Biochemist: The target is thioredoxin from Obtectomera, and the binder is a 67-residue miniprotein.
Target sequence: MRIEQGYHPSSNTMAIHIKDAEDLKNRLTEAGEKLVVIDFMATWCGPCKMIGPKLEEMAGEMADSIVVLKVDVDECEDIATEYNINSMPTFVFVKSNKKLEEFAGANVDKLRQTILKHK
Starting binder, our first baseline: QEFPFEYHFPISFGRRLRRIVRELRHLRPSELRAEFLARVRQLEGITPEQLEAAVNKIDEVIRRRQQ

Structure prediction before any mutation:
């Protein structure tokens, strides 16, 4: 069992809460060849709260293939600025430190298909 | 581009909420909540979803200060 930031230990979620830009850089490197899904969110964002648990379910189902990183834009404004994030939720897909794709919105079907495409 | 419904929140809205909280940081929790929501209600074009998000934000802020 991994230690998760912003965690719900009893649920054993597969999402890692990013602390700062250095943490993001390290987590991207640690992911190796796995697909990284970066979920830019905020705790006050209703659509973010709706789709977040569904993404975490997918992460659990595909734990050997994907890593989910959550970036709270209120806590990590510098990261959101660096990635040019303008709305929430926004999902950025990275593999081996290379950005593959990005889209905004709480579209669960699109999220699932994009993950399957790149994992 | 397209969103099936009201699931896109501009990041600028979150920045505005944080700015208002920062400007009101000297107030007691009950005064802070009332004044924050009064300012949010005055924003042009505020939607019910945005008002709900603002309520969630200020309630979280107050809980953190009291813990």
């Amino acid at each position: 069992m991994r230690i998760e930031q912003g965690y719900h230990p009893s649920s054993n979620t597969m999402a890692i809460h990013i602390k700062d830009a250095e943490d993001l850089k390290n987590r991207l490197t640690e992911a190796g060849e796995k697909l990284v899904v970066i979920d830019f969110m905020a705790t006050w964002c209703g659509p973010c709260k709706m789709i977040g648990p569904k993404l975490e379910e997918m992460a659990g189902e595909m734990a050997d293939s994907i890593v989910v990183l959550k970036v709270d834009v209120d806590e990590c404004e510098d990261i959101a600025t660096e990635y040019n994030i303008n709305s929430m939720p926004t999902f950025v897909f990275v593999k081996s430190n290379k950005k593959l794709e990005e889209f905004a919105g709480a579209n669960v079907d699109k999220l699932r298909q994009t993950i399957l495409k790149h994992k | 581009q397209e969103f099936p419904f009201e699931y896109h929140f501009p990041i600028s809205f979150g920045r505005r909420l944080r700015r208002i909280v920062r400007e009101l940081r000297h107030l007691r929790p009950s005064e802070l909540r009332a004044e924050f929501l009064a300012r949010v209600r005055q924003l042009e074009g505020i939607t019910p979803e945005q008002l709900e998000a603002a309520v969630n934000k200020i309630d979280e802020v107050i809980r953190r200060r009291q813990q």
What do the structures and rankings rest on?

Structural biologist: Everything here is computed, not measured: the structures are models, and each verdict on binding comes from a predicted score for the interface. Whether any of these designs binds in reality is unknown.

Biochemist: Then take the first mutant, Phe9→Gly/Asn56→Gln. What do the old residues do?

Structural biologist: Phe9 sits in the binder's N-terminal loop, against the target's Trp44, Cys45 and Pro47, and its backbone hydrogen-bonds with the target's Met88. Asn56, on the binder's helix 3, also leans on Trp44. The mutant ranks lower than the baseline, which stays. The model can't place either new residue reliably, so there are no new contacts to read. Glycine has no side chain to cover that nonpolar patch, which may matter, but the two edits are not separated.

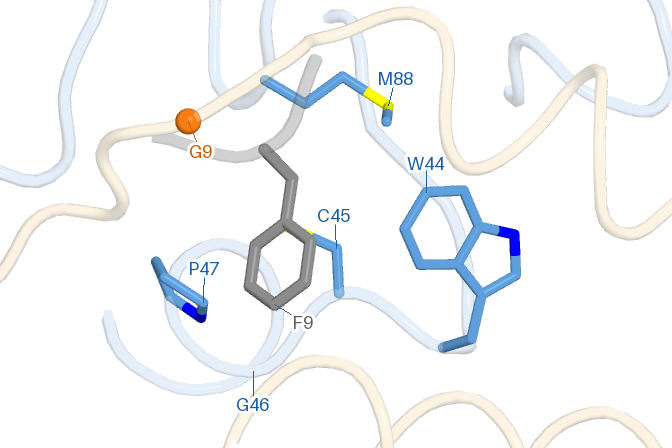
Close-up of Phe9→Gly laid onto the earlier design's pose, with the old side chain gray, the new one orange and the target's Trp44, Cys45, Gly46, Pro47 and Met88 blue. These views use one predicted model apiece and draw its polar contacts as dashes; the text goes by what most predictions agree on, which may be fewer bonds.

Biochemist: Next come four edits to the same baseline: Tyr7→Arg/Gly14→Ser/Arg18→Gly/Glu60→Gln. Arg18 looks like the residue with most to lose.

Structural biologist: It does have the charged contacts. From helix 1, Arg18 forms salt bridges with the target's Asp74 and Glu77. Tyr7, in the loop, rests on Pro47; Gly14, on helix 1, comes only marginally near Trp44; Glu60, on helix 3, hydrogen-bonds to Thr43. In silico, the mutant performs about level with the baseline, so it is not carried forward. Gly18 loses the salt bridges, while Arg7 keeps Pro47 and adds a backbone hydrogen bond with the target's Ala106. Ser14 now contacts Trp44 and hydrogen-bonds to Asp74, and Gln60 keeps its bond to Thr43. Gains and losses may simply offset each other.

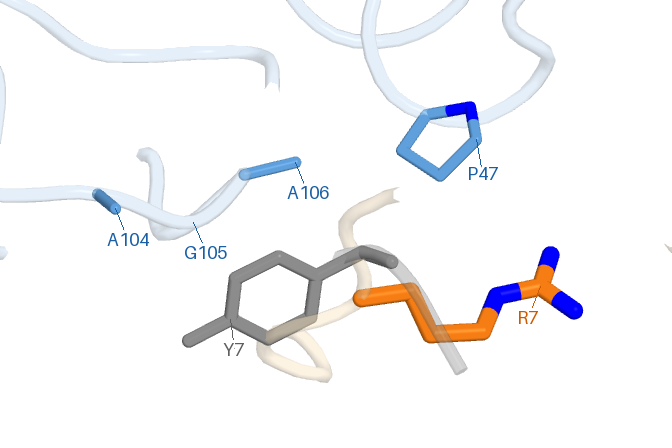
Close-up of Tyr7→Arg beside the target's Pro47, Ala104, Gly105 and Ala106.

Biochemist: Now His8→Gln/Phe13→Val. One is a loop residue and the other is on helix 1. What do they touch?

Structural biologist: His8 lies against the target's Ser87, and Phe13 against Trp44. This pair is predicted to bind worse, and the baseline holds. The new side chains have no trustworthy placement. Valine offers Trp44 less surface than phenylalanine and no aromatic ring, a plausible cost, though His8→Gln could share the blame.

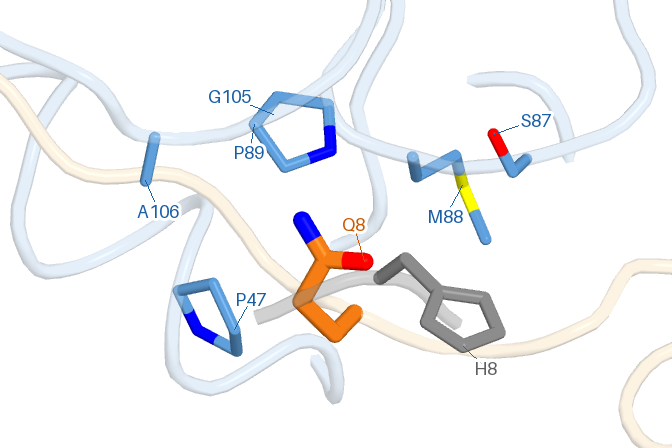
Close-up of His8→Gln laid onto the earlier design's pose, near the target's Pro47, Ser87, Met88, Pro89, Gly105 and Ala106.

Biochemist: The next mutant is Phe3→Arg/Phe5→Leu/Glu6→Leu/Ala53→Arg. Are the three loop residues even at the interface?

Structural biologist: Not steadily: Phe3, Phe5 and Glu6 have no lasting contact with the target. Ala53, on helix 3, does, sitting against Trp44. The mutant underperforms the baseline in silico and is dropped. Its contacts can't be read with confidence. A long, charged arginine in place of a small alanine beside Trp44 is one possible problem, but four edits arrive together.

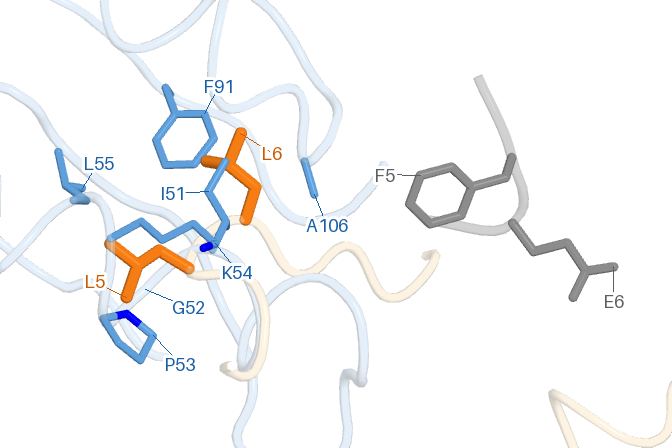
Close-up of Phe5→Leu and Glu6→Leu laid onto the earlier design's pose, with the target's Ile51, Gly52, Pro53, Lys54, Leu55, Phe91 and Ala106.

Biochemist: Here is a single edit, Ile11→Val, at the start of helix 1. It removes just one methylene.

Structural biologist: Ile11 packs against the target's Ile85 and Asn86, and its backbone hydrogen-bonds with Asn86. The mutant ranks level with the baseline, which is kept. Val11 holds both contacts and the backbone bond, and also reaches Met88. Elsewhere, the salt bridge between the binder's Lys57 and the target's Asp74 disappears. Valine is still nonpolar and branched, which probably explains why so little changes.

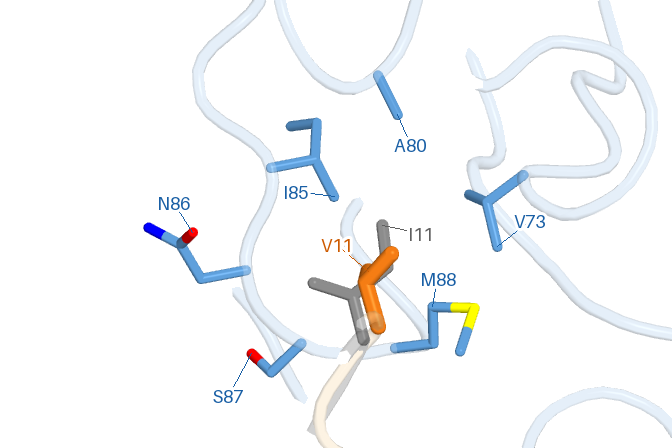
Close-up of Ile11→Val among the target's Val73, Ala80, Ile85, Asn86, Ser87 and Met88.

Biochemist: Now four edits along helix 3: Ala53→Ser/Asn56→Thr/Lys57→Phe/Glu60→Gln. Lys57 would give up a charge.

Structural biologist: And with it a salt bridge to Asp74. Ala53, Asn56 and Lys57 all contact Trp44, while Glu60 hydrogen-bonds to Thr43. This mutant outperforms the baseline in silico and becomes the new one. Ser53, Thr56 and Phe57 all still touch Trp44, and the Ser53 side chain adds hydrogen bonds to the backbone of Trp44 and Gly46. Gln60 keeps its bond to Thr43. The binder's Arg64 loses a salt bridge with Glu75. A likely reading is that an aromatic ring suits Trp44 better than a lysine does, but the gain belongs to the set until something isolates a part of it.

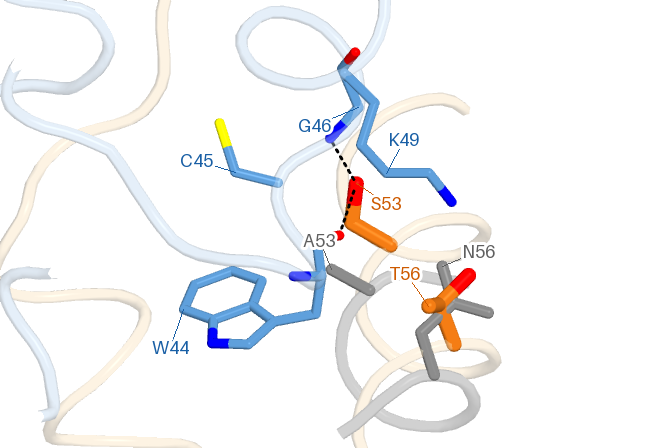
Close-up of Ala53→Ser and Asn56→Thr facing the target's Trp44, Cys45, Gly46 and Lys49.

Biochemist: On that new baseline, Tyr7→Ala. What does the tyrosine contribute now?

Structural biologist: It packs against Pro47 and Ala106, and its backbone hydrogen-bonds with Ala106. Trimming it gives a predicted loss, so Tyr7 stays. Ala7 retains Pro47 and the backbone bond but no longer packs on Ala106, and the neighboring Phe9 lets go of Cys45. The smaller side chain probably buries less surface here.

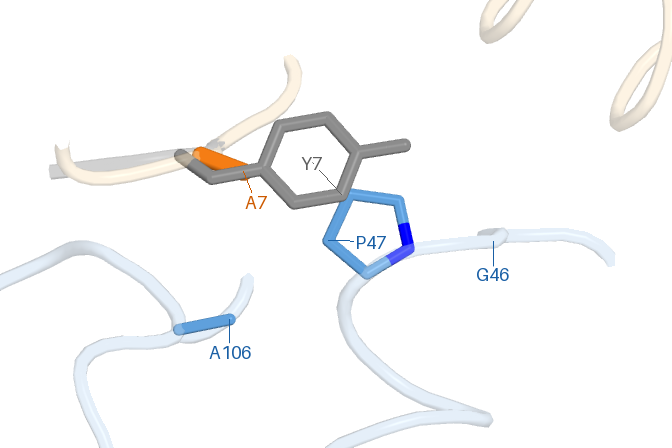
Close-up of Tyr7→Ala by the target's Gly46, Pro47 and Ala106.

Biochemist: Ser53→Thr keeps the hydroxyl and adds a methyl. Does the extra bulk matter?

Structural biologist: Ser53 packs on Trp44 and hydrogen-bonds to the backbone of Trp44 and Gly46. With threonine, the mutant ranks far lower, and the baseline keeps its serine. The model can't settle on a position for Thr53. Since the hydroxyl is still present, the added methyl is the natural suspect: there may be little spare room there.

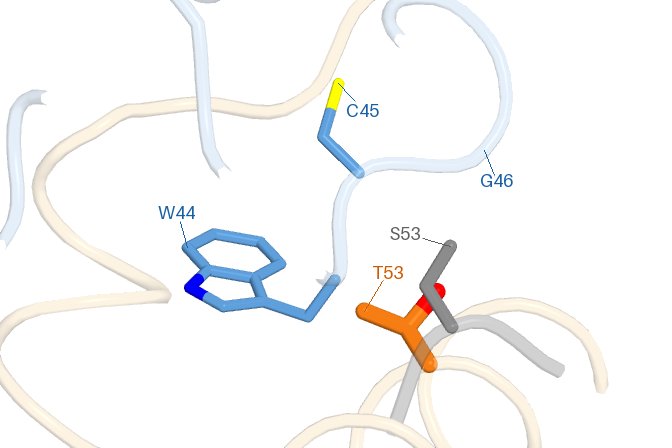
Close-up of Ser53→Thr against the target's Trp44, Cys45 and Gly46.

Biochemist: Back to the loop for Glu6→Ser/Pro10→Leu.

Structural biologist: Glu6 has no steady partner on the target, and Pro10 only grazes Asn86, Ser87 and Met88. The mutant comes out roughly even with the baseline, so nothing is adopted. Ser6 makes marginal contact with Pro47, and Leu10 still skims Asn86 and Ser87. Tyr7 shifts from Pro47 to Gly105, and His8 leaves Gly105. Neither edited position had much contact to lose.

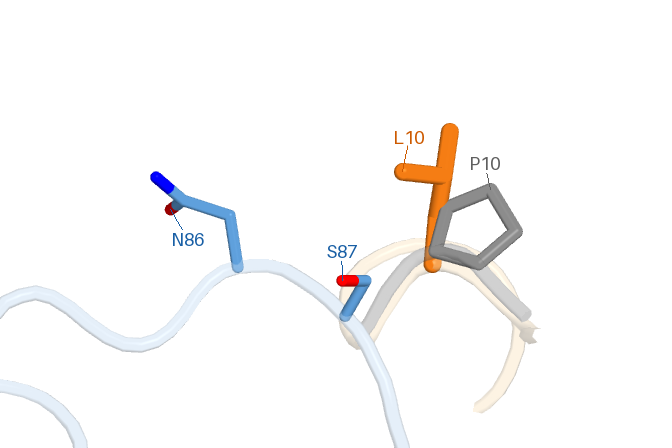
Close-up of Pro10→Leu near the target's Asn86 and Ser87.

Biochemist: A broader mutant: Pro10→Thr/Ile11→Asn/Leu17→Ile/Gln60→Leu. Ile11 would turn polar, and Gln60 nonpolar.

Structural biologist: Ile11 now packs on Val73, Ile85, Asn86 and Ser87, with its backbone bonded to Asn86. Leu17, on helix 1, touches Trp44; Gln60 hydrogen-bonds to Thr43; Pro10 is peripheral. The predicted loss is large, and the baseline stands. No new contact is placed reliably. Putting a polar asparagine where a nonpolar side chain meets Val73 and Ile85 is a reasonable suspect, as is losing Gln60's hydrogen-bonding group, but the mutant can't separate them.

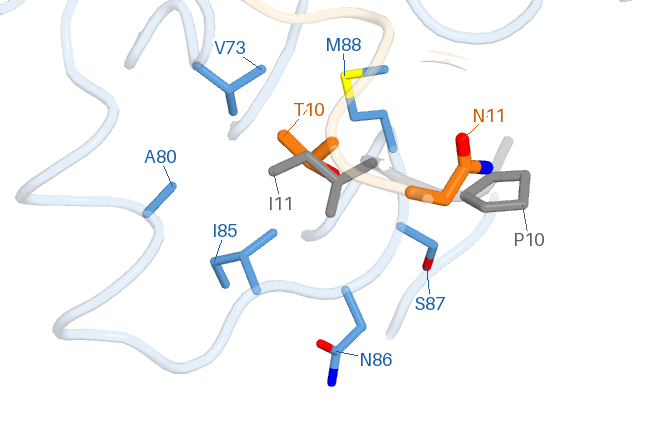
Close-up of Ile11→Asn and Pro10→Thr laid onto the earlier design's pose, with the target's Val73, Ala80, Ile85, Asn86, Ser87 and Met88.

Biochemist: Tyr7→Ala again, this time with Glu6→Arg. Could a positive charge next door change the picture?

Structural biologist: Tyr7 starts from the same contacts, Pro47 and Ala106, and Glu6 from none. The double mutant is predicted to bind worse than the baseline and is set aside. Arg6 finds no steady contact, while Ala7 keeps Pro47 and its backbone bond with Ala106. That fits the earlier result for alanine alone: arginine brings no visible compensation.

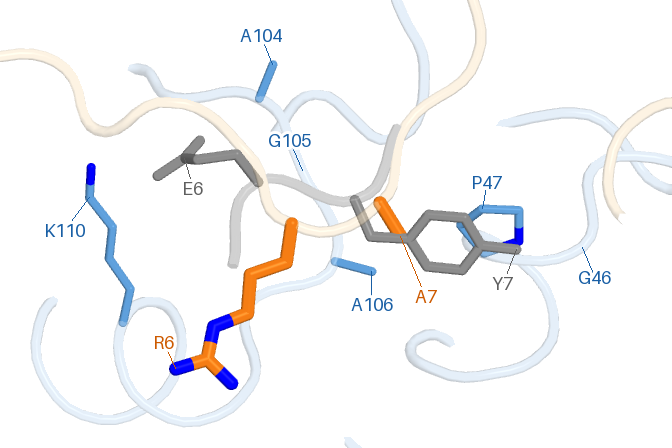
Close-up of Tyr7→Ala and Glu6→Arg with the target's Gly46, Pro47, Ala104, Gly105, Ala106 and Lys110.

Biochemist: Phe9→Ile, alone. The position stays nonpolar but loses its ring.

Structural biologist: Phe9 packs on Trp44, Cys45 and Pro47, with its backbone bonded to Met88. The isoleucine mutant ranks far higher and becomes the baseline. Ile9 keeps every one of those contacts and adds packing on Met88. A compact, branched, nonpolar side chain seems to fit this patch better than a flat ring, and because this is a single edit, the predicted gain is its own.

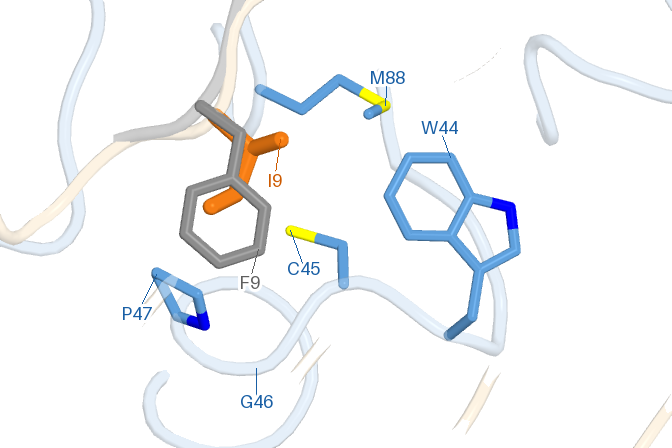
Close-up of Phe9→Ile in contact with the target's Trp44, Cys45, Gly46, Pro47 and Met88.

Biochemist: With Ile9 in place, Phe3→Tyr/Phe5→Glu, both near the N-terminus.

Structural biologist: Neither phenylalanine steadily touches the target in this baseline. The prediction barely moves, so the baseline is unchanged. Tyr3 and Glu5 make no steady contact either, which fits the flat result.

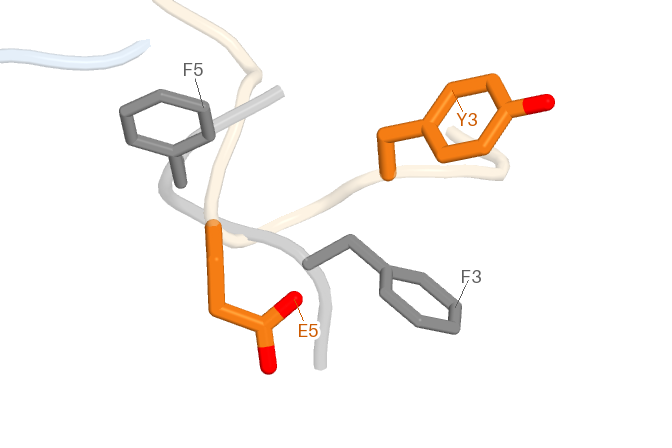
Close-up of Phe3→Tyr and Phe5→Glu, with no target residue near enough to be drawn.

Biochemist: Next, Tyr7→Glu/Ile9→Leu/Ile11→Val/Arg18→Gln. Leucine and isoleucine are isomers, so is position 9 that particular?

Structural biologist: Ile9 covers Trp44, Cys45, Pro47 and Met88. Tyr7 packs on Met50 and Ala106, Ile11 on the patch from Val73 to Met88, and Arg18 has its salt bridges with Asp74 and Glu77. The mutant falls far below the baseline in silico and is rejected. Leu9 loses Trp44 and Met88, though its backbone bond with Met88 survives. Glu7 moves to Gly105, Val11 keeps its contacts, and Gln18 only brushes Asp74. Lost packing at 9 and lost charge pairing at 18 are both credible causes, and this mutant can't divide them.

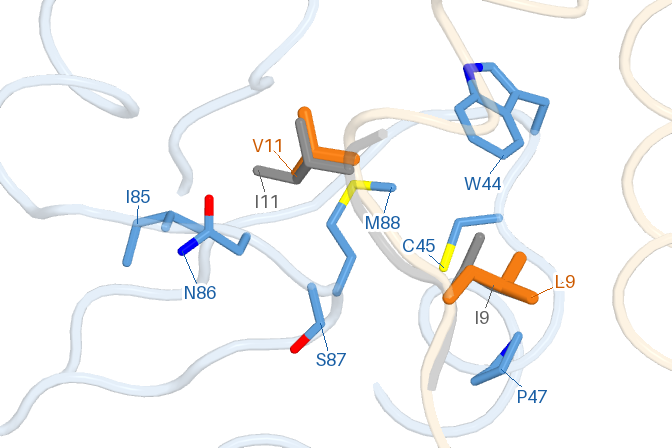
Close-up of Ile11→Val and Ile9→Leu with the target's Trp44, Cys45, Pro47, Ile85, Asn86, Ser87 and Met88.

Biochemist: Ile9→Thr/Phe57→Tyr then adds a hydroxyl at each position.

Structural biologist: Ile9 has the four contacts just described, and Phe57 packs on Trp44. Together the edits rank lower, so both old residues remain. Thr9 keeps Trp44 and Met88 but drops Cys45 and Pro47. Tyr57 still meets Trp44, and Thr56 gains a hydrogen bond to the target's Lys49. Threonine is more polar than isoleucine, a likely handicap on a nonpolar patch, although Tyr57 may contribute.

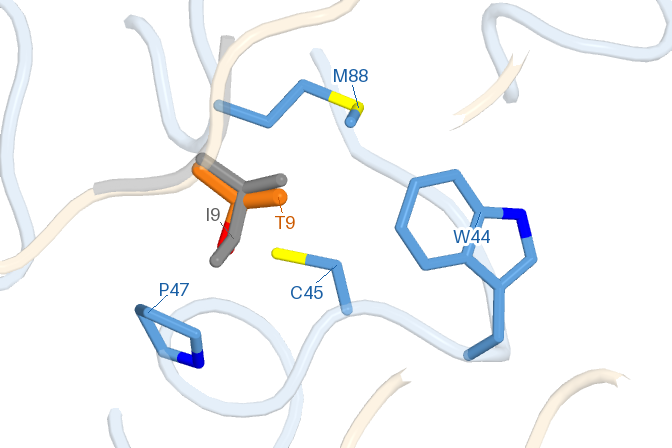
Close-up of Ile9→Thr beside the target's Trp44, Cys45, Pro47 and Met88.

Biochemist: Now Ile9→Met/Phe13→Pro/Glu49→Asn/Phe57→Ile. That changes several Trp44 neighbors at once.

Structural biologist: Three of them: Ile9, Phe13 and Phe57 all pack on Trp44, while Glu49, on helix 3, packs on Pro47. The result is a large predicted loss, and the baseline survives. The new residues can't be placed dependably. Proline tends to disrupt helices, and two aromatic rings vanish from around Trp44, so there are several candidate causes and no way to rank them.

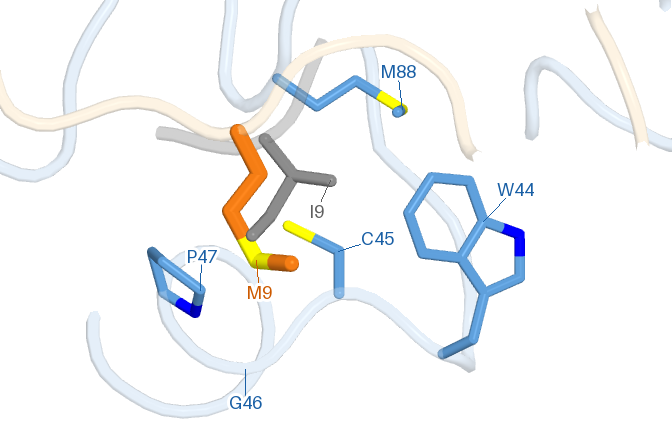
Close-up of Ile9→Met laid onto the earlier design's pose, with the target's Trp44, Cys45, Gly46, Pro47 and Met88.

Biochemist: Tyr7→Ala returns, now beside Ile9 and paired with His8→Thr. What is at stake?

Structural biologist: Tyr7 packs on Met50 and Ala106 and keeps its backbone bond with Ala106; His8 packs on Ser87. This pair is predicted to bind better than the baseline and replaces it. Ala7 packs on Pro47 with the backbone bond intact, Thr8 moves to the target's Ala104, and Phe3 now reaches Pro47. Against that, Ser53 loses its hydrogen bond to the Trp44 backbone. Perhaps the smaller side chains let the loop settle differently, but whether Thr8 or the Ile9 background turns alanine from a loss into part of a gain is unresolved.

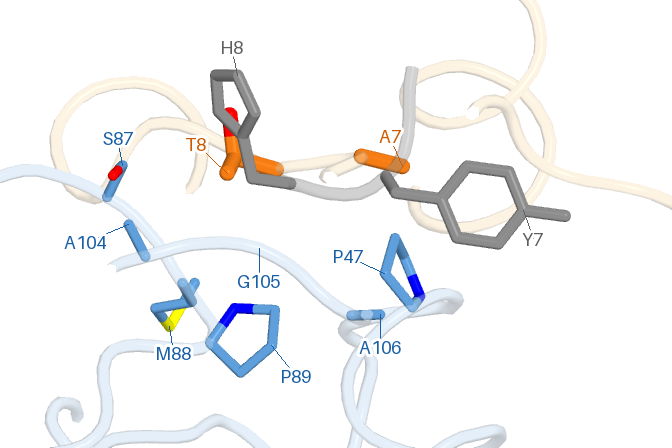
Close-up of Tyr7→Ala and His8→Thr around the target's Pro47, Ser87, Met88, Pro89, Ala104, Gly105 and Ala106.

Biochemist: On this baseline, Ile11→Val once more, by itself.

Structural biologist: Ile11 packs on Val73, Ile85, Asn86 and Met88, with its backbone bond to Asn86. Again the ranking is essentially unchanged, and isoleucine stays. Val11 keeps all of that and adds Ser87, while Phe3 loses Pro47. As before, the swap preserves a branched, nonpolar side chain.

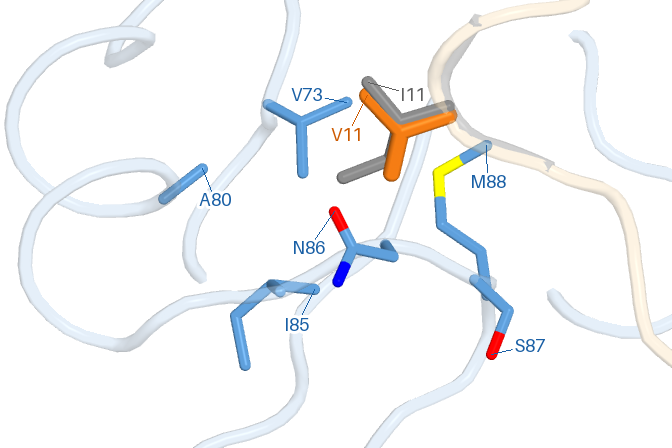
Close-up of Ile11→Val with the target's Val73, Ala80, Ile85, Asn86, Ser87 and Met88.

Biochemist: And Phe57→Ile alone, testing the ring on helix 3?

Structural biologist: Phe57 packs on Trp44. Without the ring, the mutant ranks far lower, and phenylalanine stays. Ile57 still touches Trp44, and Ser53 regains its bond to the Trp44 backbone, but Leu17 loses Trp44 and Gln60 loses its packing on Thr43 and its bond to that residue's backbone. The aromatic side chain itself appears to matter here, perhaps also by supporting its neighbors.

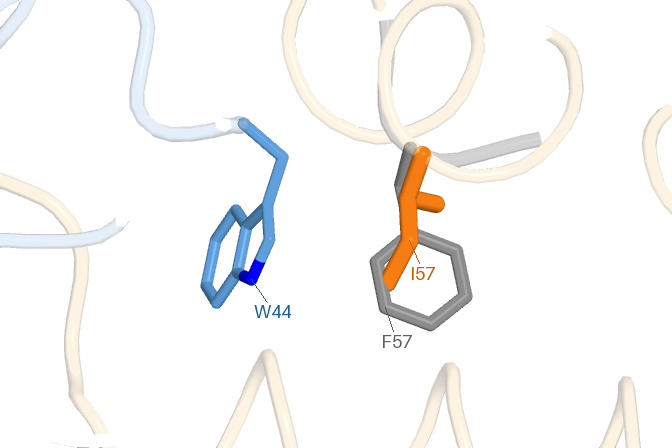
Close-up of Phe57→Ile against the target's Trp44.

Biochemist: So which design stands at the end?

Structural biologist: The Tyr7→Ala/His8→Thr mutant is the overall best, and it also carries Phe9→Ile and Ala53→Ser/Asn56→Thr/Lys57→Phe/Glu60→Gln. It ranks far higher than the starting design, with a confidently modelled interface.
Final binder: QEFPFEATIPISFGRRLRRIVRELRHLRPSELRAEFLARVRQLEGITPEQLESAVTFIDQVIRRRQQ

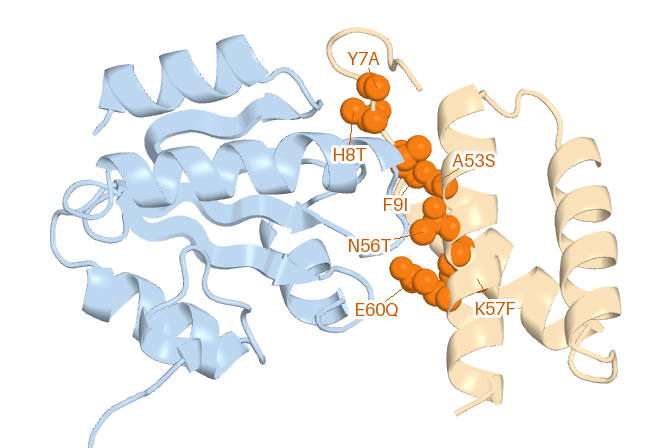
The whole final complex, with the target pale blue, the binder pale orange and the side chains that differ from the start shown as orange spheres.

Biochemist: What does this target want from a binder?

Structural biologist: The predictions favor building around Trp44. Position 57 needs an aromatic: phenylalanine far outranks isoleucine in a clean test. Phe13 and Leu17 also cover Trp44, and every mutant that replaces either ranks lower, though always with other edits present. At position 53 the predictions favor a small serine, and even one more methyl is heavily penalized.

Biochemist: And the loop?

Structural biologist: Position 9 wants isoleucine, which clearly beats phenylalanine. Glycine, leucine, threonine and methionine appear only in losing combinations, so the case against each is weaker. Position 11 wants a branched, nonpolar residue, and isoleucine and valine are interchangeable; asparagine is suspect. At position 7 the backbone bond with Ala106 seems more constant than any side chain, and alanine is favored only alongside Thr8 and Ile9.

Biochemist: What about the polar contacts?

Structural biologist: Gln60 suits Thr43, and leucine there is a doubtful choice. Arg18 pairs sensibly with the acidic Asp74, but its worth is unsettled: one mutant without it holds level, another drops sharply. Positions 5, 6 and 10 offer little leverage. Above all, avoid swapping out the ring at 57, adding bulk at 53, or putting polar side chains on the nonpolar patches under 9 and 11.